Researcher: The target is a thioredoxin-like fold domain-containing protein from Sharpea, with this sequence: MKKITWFYMNGCPYCRNGEKAFDEILKEHPEYKAIPISKVDERKEVAFANAHDYYYVPTLYLDEEKAYECSPQDHFDDIKQHFEEVLKKAFE

The starting nanobody is: QLQLVESGGGLVQAGGSMRLSCAASRNIDDMRIGWHRQAPGKQRELVAKIYREYAKYADSVKGRFTISRDNTKNTVYLQMNSLKVEDTAVYYCAARDGSSYPLYWGQGTQVTVSS

Backbone model:
């Protein structure tokens, strides 16, 4: 299994949608609980977050490669679809 | 409603130095700000970015370029030393404000390094 690094920021509506989408995906795919996920608060772990090449949150890395960076145009269903794609790749 | 204006570009000989500026229309204290470049026929690439006191550089510019900021002037700088012909590009400033909403881009400034 590959590791997911999940960059987020408190107070971000897109990050709130990411959390909700993740909860829904885990209900649909309980086996994804086995995926190693490191959640990183970009305002607390500033040096680590800034070492990665992203601007928007939520952003998901699959091992050392950026797999999804949220866009301002992403609605809940878009965020969920991308989260699900990354979780599937990590689990495979 | 963030305006970014790049300046300081121009023609410079290889081995020379140049400083780019990115002036923001408002306070930048908690913004993630980066310099990107796009050479003819190539994709835009991150050169350097800064958030608070933490800077990150592309491998191709480490040790030659320095990103810094002056929050009293709402300005971010890119000091470029030991310039190479392959550094020739349009340089863009980009910023995301602290609300994590849209990424703002400047219009770019041309840097041409002649041998």
């Amino acid at each position: 299994m590959k590791k997911i690094t999940w960059f987020y920021m408190n107070g971000c509506p897109y990050c709130r949608n990411g959390e909700k989408a993740f909860d829904e995906i885990l209900k649909e795919h309980p086996e994804y609980k086995a995926i190693p996920i490191s959640k990183v608060d970009e305002r607390k772990e500033v040096a680590f977050a800034n070492a990665h090449d992203y601007y928007y949150v939520p952003t998901l890395y699959l091992d050392e490669e950026k797999a999804y960076e949220c866009s301002p145009q992403d609605h809940f269903d878009d965020i969920k679809q991308h989260f699900e794609e990354v979780l599937k790749k990590a689990f495979e | 409603q963030l305006q970014l204006v790049e300046s300081g570009g121009g023609l410079v000989q290889a081995g020379g130095s140049m400083r780019l500026s990115c002036a923001a229309s408002r306070n930048i204290d908690d913004m993630r700000i980066g310099w990107h470049r796009q050479a003819p026929g190539k994709q835009r690439e991150l050169v350097a970015k800064i958030y608070r006191e933490y800077a990150k550089y592309a491998d191709s510019v480490k040790g030659r370029f320095t990103i810094s900021r002056d929050n009293t002037k709402n300005t971010v700088y890119l000091q470029m030393n030991s310039l190479k012909v392959e550094d020739t590009a349009v340089y863009y400033c980009a910023a995301r404000d602290g609300s994590s909403y849209p990424l703002y881009w400047g219009q770019g400034t041309q840097v041409t390094v002649s041998s």

Modeller: All structures and binding effects discussed here are computed predictions, not experimental measurements.

Researcher: What does Arg32Leu/Tyr101Gly do, in the binder's CDR1 and CDR3?

Modeller: The starting design has no reliable placement on the target, so neither original residue has assignable contacts. The pair is predicted to be deleterious, and the start remains our template, the best design so far. The variant cannot be placed either, which leaves the result unexplained.

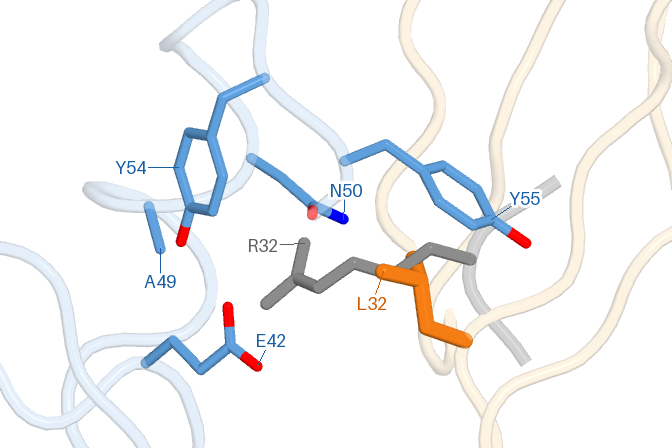
Arg32Leu is shown with the old side chain gray, the new one orange, and target Glu42, Asn50 and Tyr55 blue. In every panel, a dashed line is a polar contact in that particular model; only those that persist from model to model count as bonds in the text.

Researcher: And Gly98Asn, in CDR3?

Modeller: The glycine's partners are likewise unknown. The substitution is predicted to be neutral and is not kept. The binder's position stays uncertain.

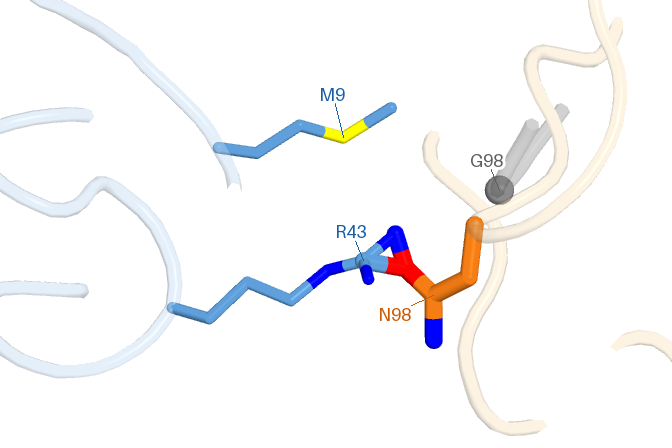
Gly98Asn is shown with target Met9 and Arg43.

Researcher: What about Lys56Tyr/Ser99Asp, in CDR2 and CDR3?

Modeller: Again, the old residues have no dependable contacts. Predicted binding is stronger, and this variant becomes the template. A defined pose emerges, with binder Tyr56 against target Ala51, His52 and Asp53, and binder Asp99 forming a salt bridge with target Arg43. Aromatic packing and charge pairing could both contribute, but their effects cannot be separated here.

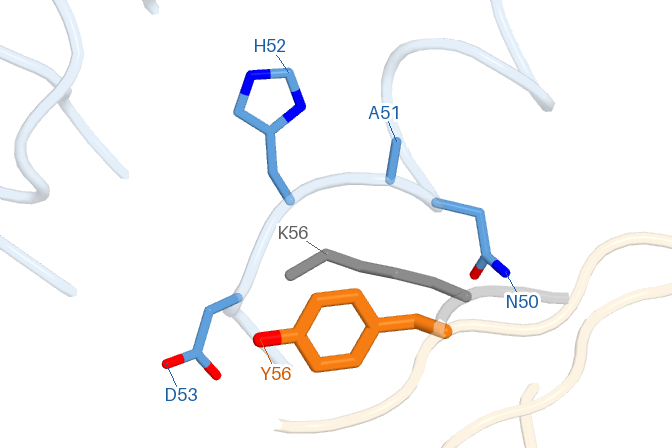
Lys56Tyr is shown with target Asn50, Ala51, His52 and Asp53.

Researcher: How does Gly98Asp/Tyr101Met fare in CDR3?

Modeller: Binder Gly98 grazes target Met9 and Arg43, while binder Tyr101 rests on target Cys12, Tyr14 and Tyr56. The pair is expected to hurt and is dropped. The pose becomes uncertain, possibly through loss of the aromatic ring, though the aspartate may share the blame.

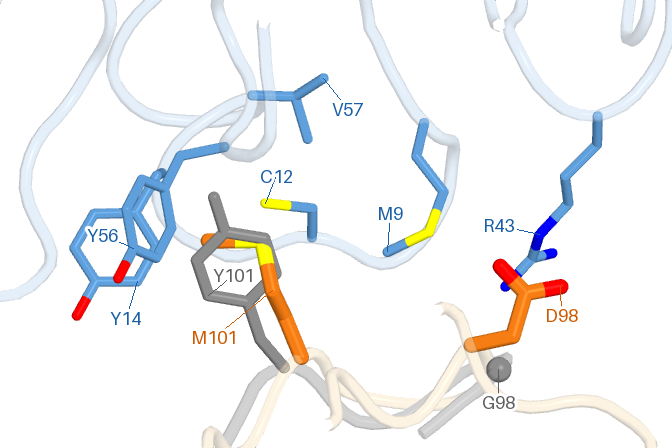
Gly98Asp/Tyr101Met is shown with target Met9, Cys12, Tyr14, Arg43 and Tyr56.

Researcher: And Tyr101Ile alone?

Modeller: This replaces the same ring lying against target Cys12, Tyr14 and Tyr56. Predicted binding is weaker, so the tyrosine stays. No dependable pose remains, suggesting that a branched hydrophobic side chain cannot stand in for tyrosine's flat ring and hydroxyl.

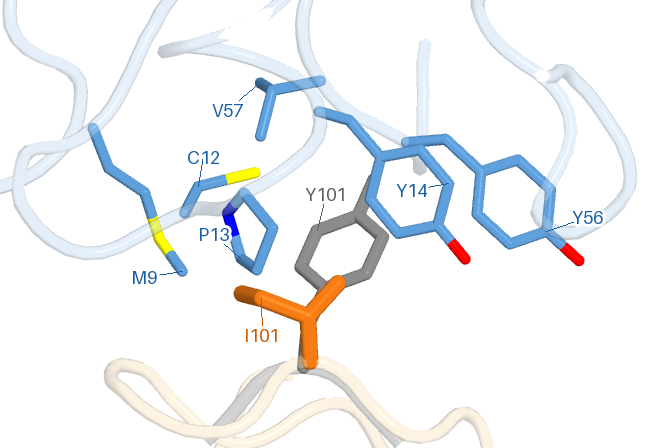
Tyr101Ile is shown with target Cys12, Tyr14, Tyr56 and Val57.

Researcher: What happens with Ala55Asn, in CDR2?

Modeller: The alanine only brushes target Asn50. The substitution is disfavored by the calculation and discarded. The binder loses its defined placement; perhaps a larger polar group fits poorly here, but so faint a contact explains little.

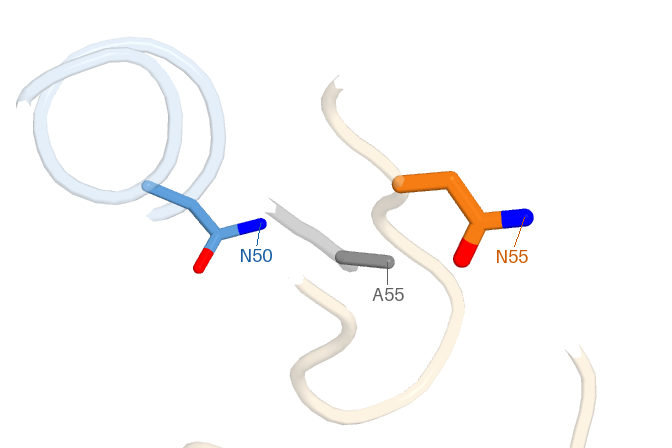
Ala55Asn is shown with target Asn50.

Researcher: And its neighbor, with Tyr56Arg?

Modeller: Binder Tyr56 lies against target Ala51, His52 and Asp53. Arginine is predicted to be deleterious, so the template stands. The pose is unresolved, as it is with the original lysine, suggesting that this patch suits a ring better than a flexible, positively charged chain.

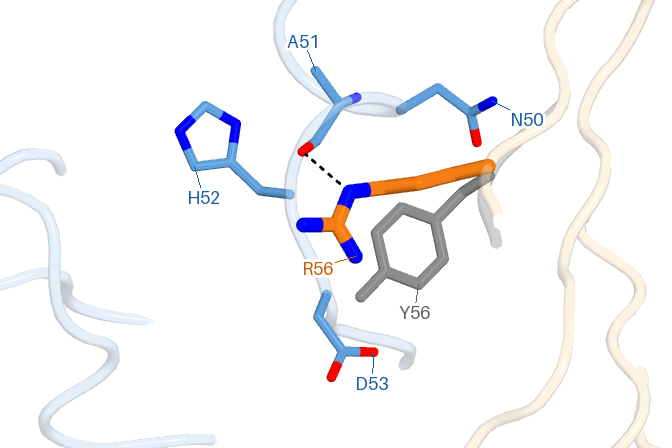
Tyr56Arg is shown with target Ala51, His52 and Asp53.

Researcher: What does Leu103Ala do in CDR3?

Modeller: The leucine presses against target Tyr55 and Tyr56. The substitution is expected to help and enters the template. Alanine scarcely reaches those rings, but binder Pro102 now meets target Tyr56 and Pro72, and binder Arg32 gains a hydrogen bond to target Asn50. The salt bridge from binder Asp99 to target Arg43 disappears. Less bulk may let the loop settle into a better overall fit.

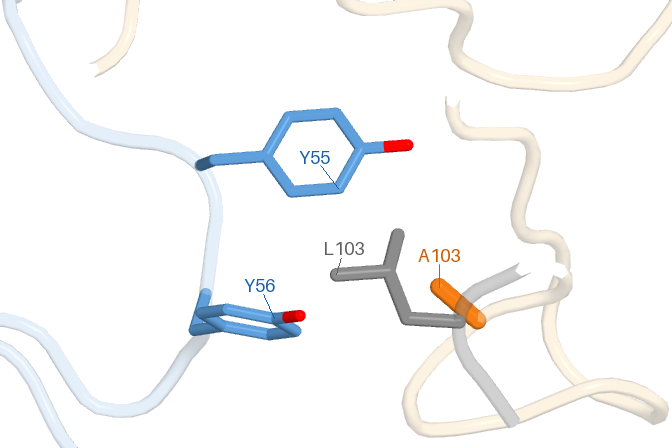
Leu103Ala is shown with target Tyr55 and Tyr56.

Researcher: What about Ala95Tyr/Ala103Tyr, in the same loop?

Modeller: Both alanines lightly touch target Tyr55, and binder Ala103 also grazes target Tyr56. Predicted binding is much weaker, so both are retained. Binder Tyr103 lies against the two target rings, while binder Tyr95 still hardly reaches target Tyr55. The binder's Asp99 salt bridge returns, and its Tyr101 gains contact with target Pro13 but loses its packing and hydrogen bond with target Val57. Binder Arg96 also stops packing against target Tyr55. Bulk at either position may shift the loop away from more valuable contacts.

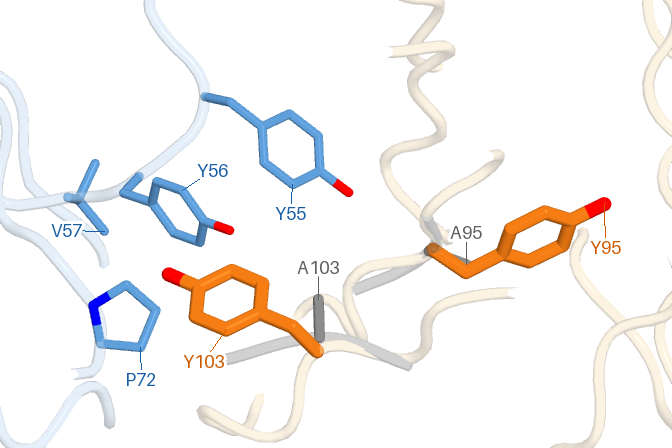
Ala95Tyr/Ala103Tyr is shown with target Tyr55, Tyr56, Val57 and Pro72.

Researcher: And Ser100Thr, also in CDR3?

Modeller: The serine has no persistent target partner. Predicted binding is essentially unchanged, and serine stays. Threonine finds no partner either, so its extra methyl probably lies outside the interface.

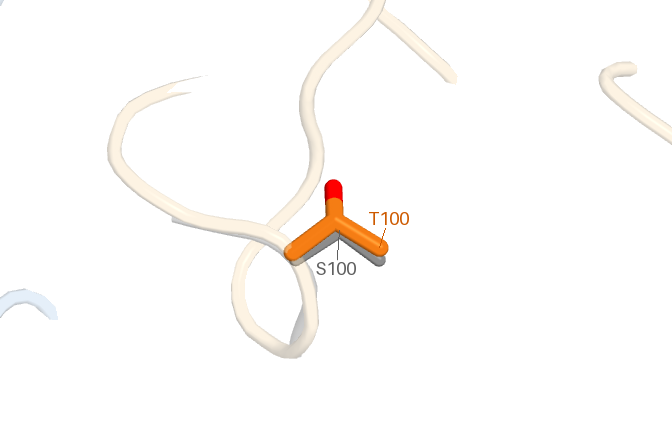
Ser100Thr is shown with no target residue near enough to draw.

Researcher: How does Tyr101Lys fare?

Modeller: In this template, binder Tyr101 nestles among target Met9, Cys12, Tyr14, Tyr56 and Val57, and hydrogen-bonds to that valine's backbone. Lysine is expected to hurt and is not adopted. It makes no lasting target contact, plausibly because a charged, flexible chain suits this largely hydrophobic patch poorly.

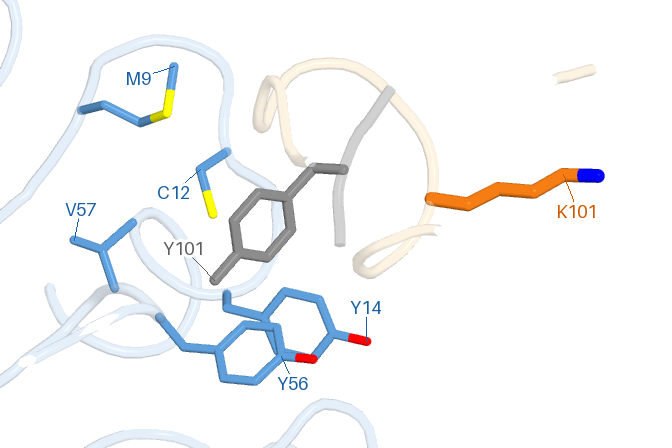
Tyr101Lys is shown with target Met9, Cys12, Tyr14, Tyr56 and Val57.

Researcher: And Tyr101Gly by itself?

Modeller: The tyrosine starts with the same packing and hydrogen bond. Glycine is strongly disfavored by the calculation, and the template is unchanged. The binder can no longer be placed reliably, probably because removing the side chain uncovers the patch and loosens the loop.

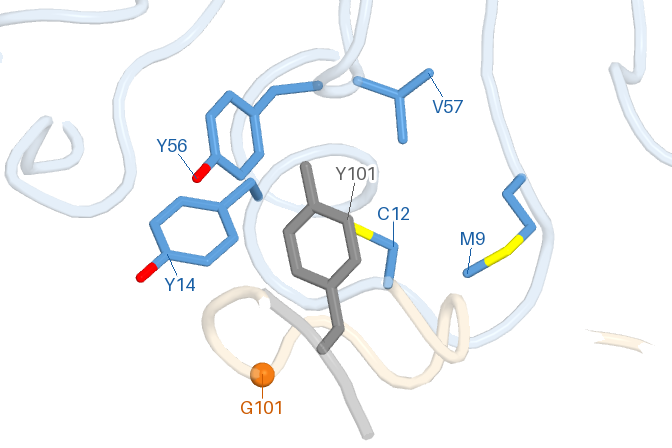
Tyr101Gly is shown with target Met9, Cys12, Tyr14, Tyr56 and Val57.

Researcher: What does Tyr51Arg/Tyr54Lys do in CDR2?

Modeller: Binder Tyr51 rests on target Val46. Binder Tyr54 covers the helical target residues Val46, Ala47 and Asn50, with a hydrogen bond from its backbone to that asparagine. The pair is predicted to be highly deleterious and is dropped. No clear pose survives. Charged chains probably cover this helix less well than rings, though neither substitution is isolated.

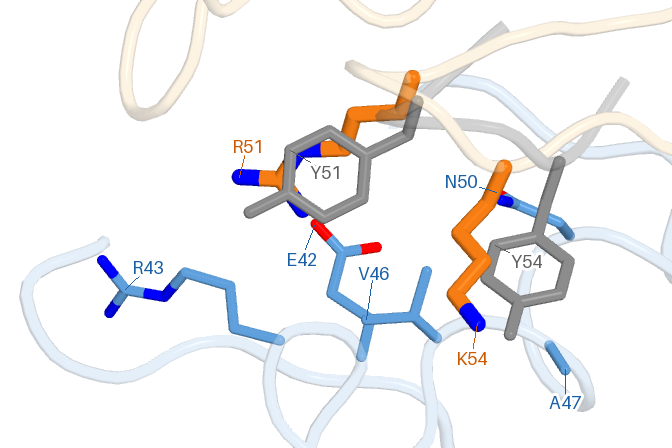
Tyr51Arg/Tyr54Lys is shown with target Arg43, Val46, Ala47 and Asn50.

Researcher: What about Arg96Ser, in CDR3?

Modeller: The arginine forms a salt bridge with target Glu42, lies along target Tyr55 and hydrogen-bonds to that tyrosine's backbone. Predicted binding is far weaker with serine, so arginine stays. The pose becomes indeterminate, presumably because serine lacks both the reach and the charge for those interactions.

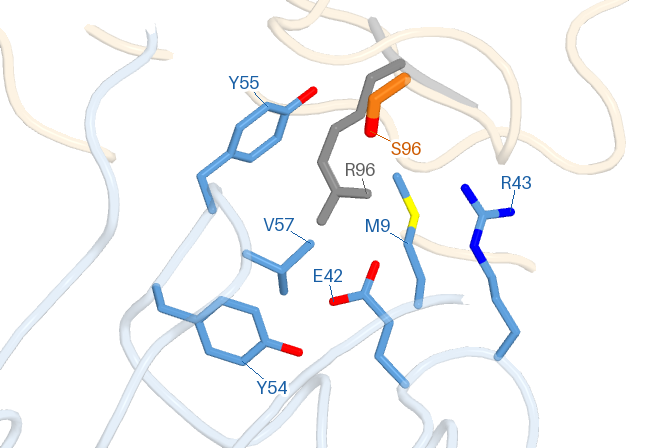
Arg96Ser is shown with target Glu42, Tyr54 and Tyr55.

Researcher: And Arg32Phe, in CDR1?

Modeller: Binder Arg32 engages target Glu42 through packing, a salt bridge and a hydrogen bond to the glutamate's backbone. It also hydrogen-bonds to target Asn50 and, through its own backbone, to target Tyr55. The substitution is predicted to be highly beneficial and joins the template. Phenylalanine keeps the bond to target Tyr55 and lies against target Glu42 and Arg43. The ring may cover their aliphatic portions at a lower desolvation cost, while binder Arg96 still pairs with the glutamate. The earlier leucine is no fair comparison, since it comes with Tyr101Gly.

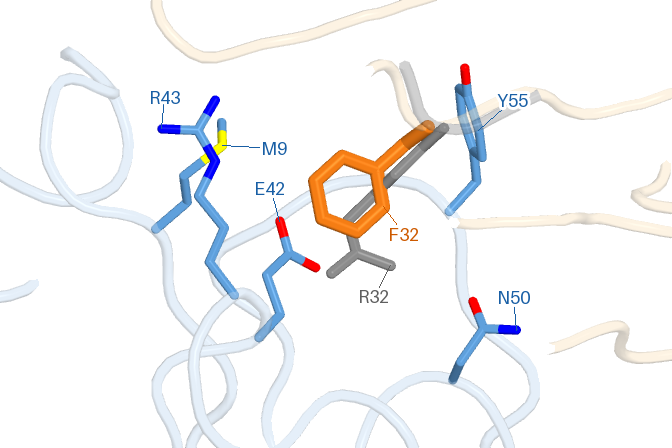
Arg32Phe is shown with target Glu42, Arg43, Asn50 and Tyr55.

Researcher: How does Gly98Met fare in CDR3?

Modeller: The glycine skims target Met9, Gly11 and Arg43. Methionine is predicted to be neutral and is not carried forward. It leans on target Gly11, a contact that seems too peripheral to matter.

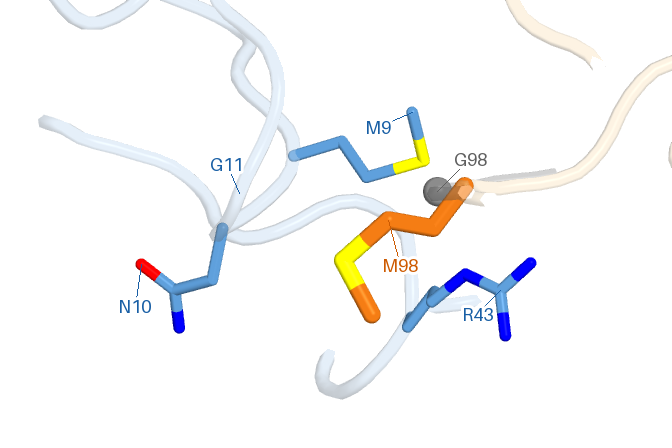
Gly98Met is shown with target Met9, Asn10, Gly11 and Arg43.

Researcher: What about Ala94Tyr, at the base of CDR3?

Modeller: The alanine sits against target Tyr55, and its backbone hydrogen-bonds to that residue. The substitution is expected to hurt badly and is discarded. The new ring still meets target Tyr55, but the hydrogen bond is gone. Although binder Ala103 gains packing against target Tyr56, binder Tyr101 loses its packing with target Met9 and Cys12 and its bond to the target Val57 backbone. Crowding at the base probably displaces the loop.

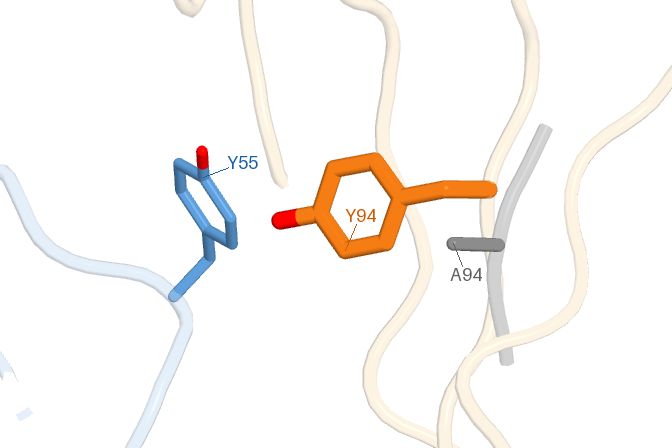
Ala94Tyr is shown with target Tyr55.

Researcher: And Arg96Val?

Modeller: Binder Arg96 still links target Glu42 and Tyr55. Valine is heavily disfavored by the calculation, so the template holds. As with serine, no trustworthy pose remains, suggesting that short, uncharged side chains fall short whether polar or hydrophobic.

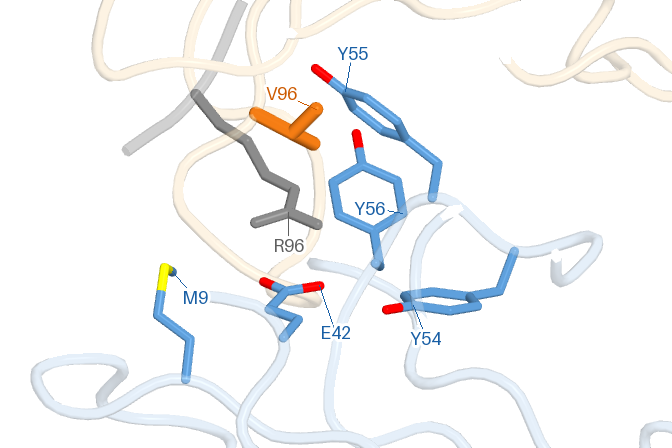
Arg96Val is laid onto the earlier design's pose, with target Glu42, Tyr54, Tyr55 and Tyr56.

Researcher: Which design is best overall?

Modeller: It is Arg32Phe/Lys56Tyr/Ser99Asp/Leu103Ala, with a confidently modelled interface and far stronger predicted binding than the start. Its sequence is: QLQLVESGGGLVQAGGSMRLSCAASRNIDDMFIGWHRQAPGKQRELVAKIYREYAYYADSVKGRFTISRDNTKNTVYLQMNSLKVEDTAVYYCAARDGDSYPAYWGQGTQVTVSS

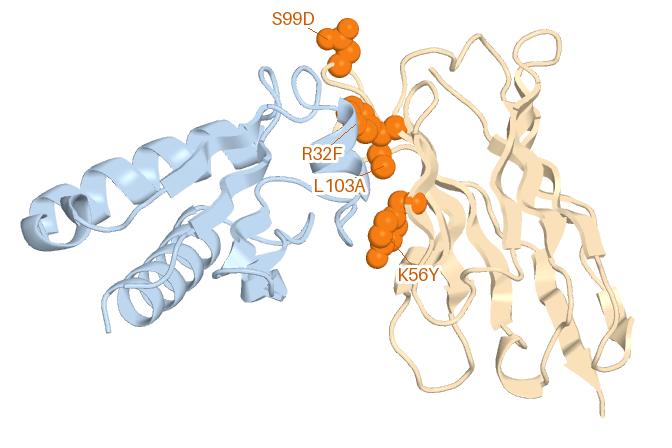
The final complex shows the target pale blue, the binder pale orange, and side chains that differ from the start as orange spheres.

Researcher: What does this target want from a binder?

Modeller: The predictions favor aromatic coverage around a well-placed positive charge. Binder Arg96 supplies that charge, reaching target Glu42 and Tyr55. Binder Tyr101 covers the patch around target Cys12 and Tyr14 and bonds to the target Val57 backbone. Phenylalanine is favored at binder position 32, against target Glu42 and Arg43, and tyrosine at binder position 56, against target Ala51 to Asp53. Binder Tyr51 and Tyr54 cover the helix around target Val46, though they are tested only together.

Around target Tyr55 and Tyr56, the calculations prefer small side chains: alanine at binder positions 94 and 103, and possibly 95. Binder His36, Leu46, Lys49, Pro102 and Trp105 add modelled contacts but are never varied. Binder positions 98 and 100 tolerate some change without gain, and Asp99 has no separately established benefit. The predictions argue against shortening binder Arg96, trading the interface tyrosines for charged or nonaromatic residues, and adding CDR3 bulk that gains a local contact while dislodging binder Tyr101.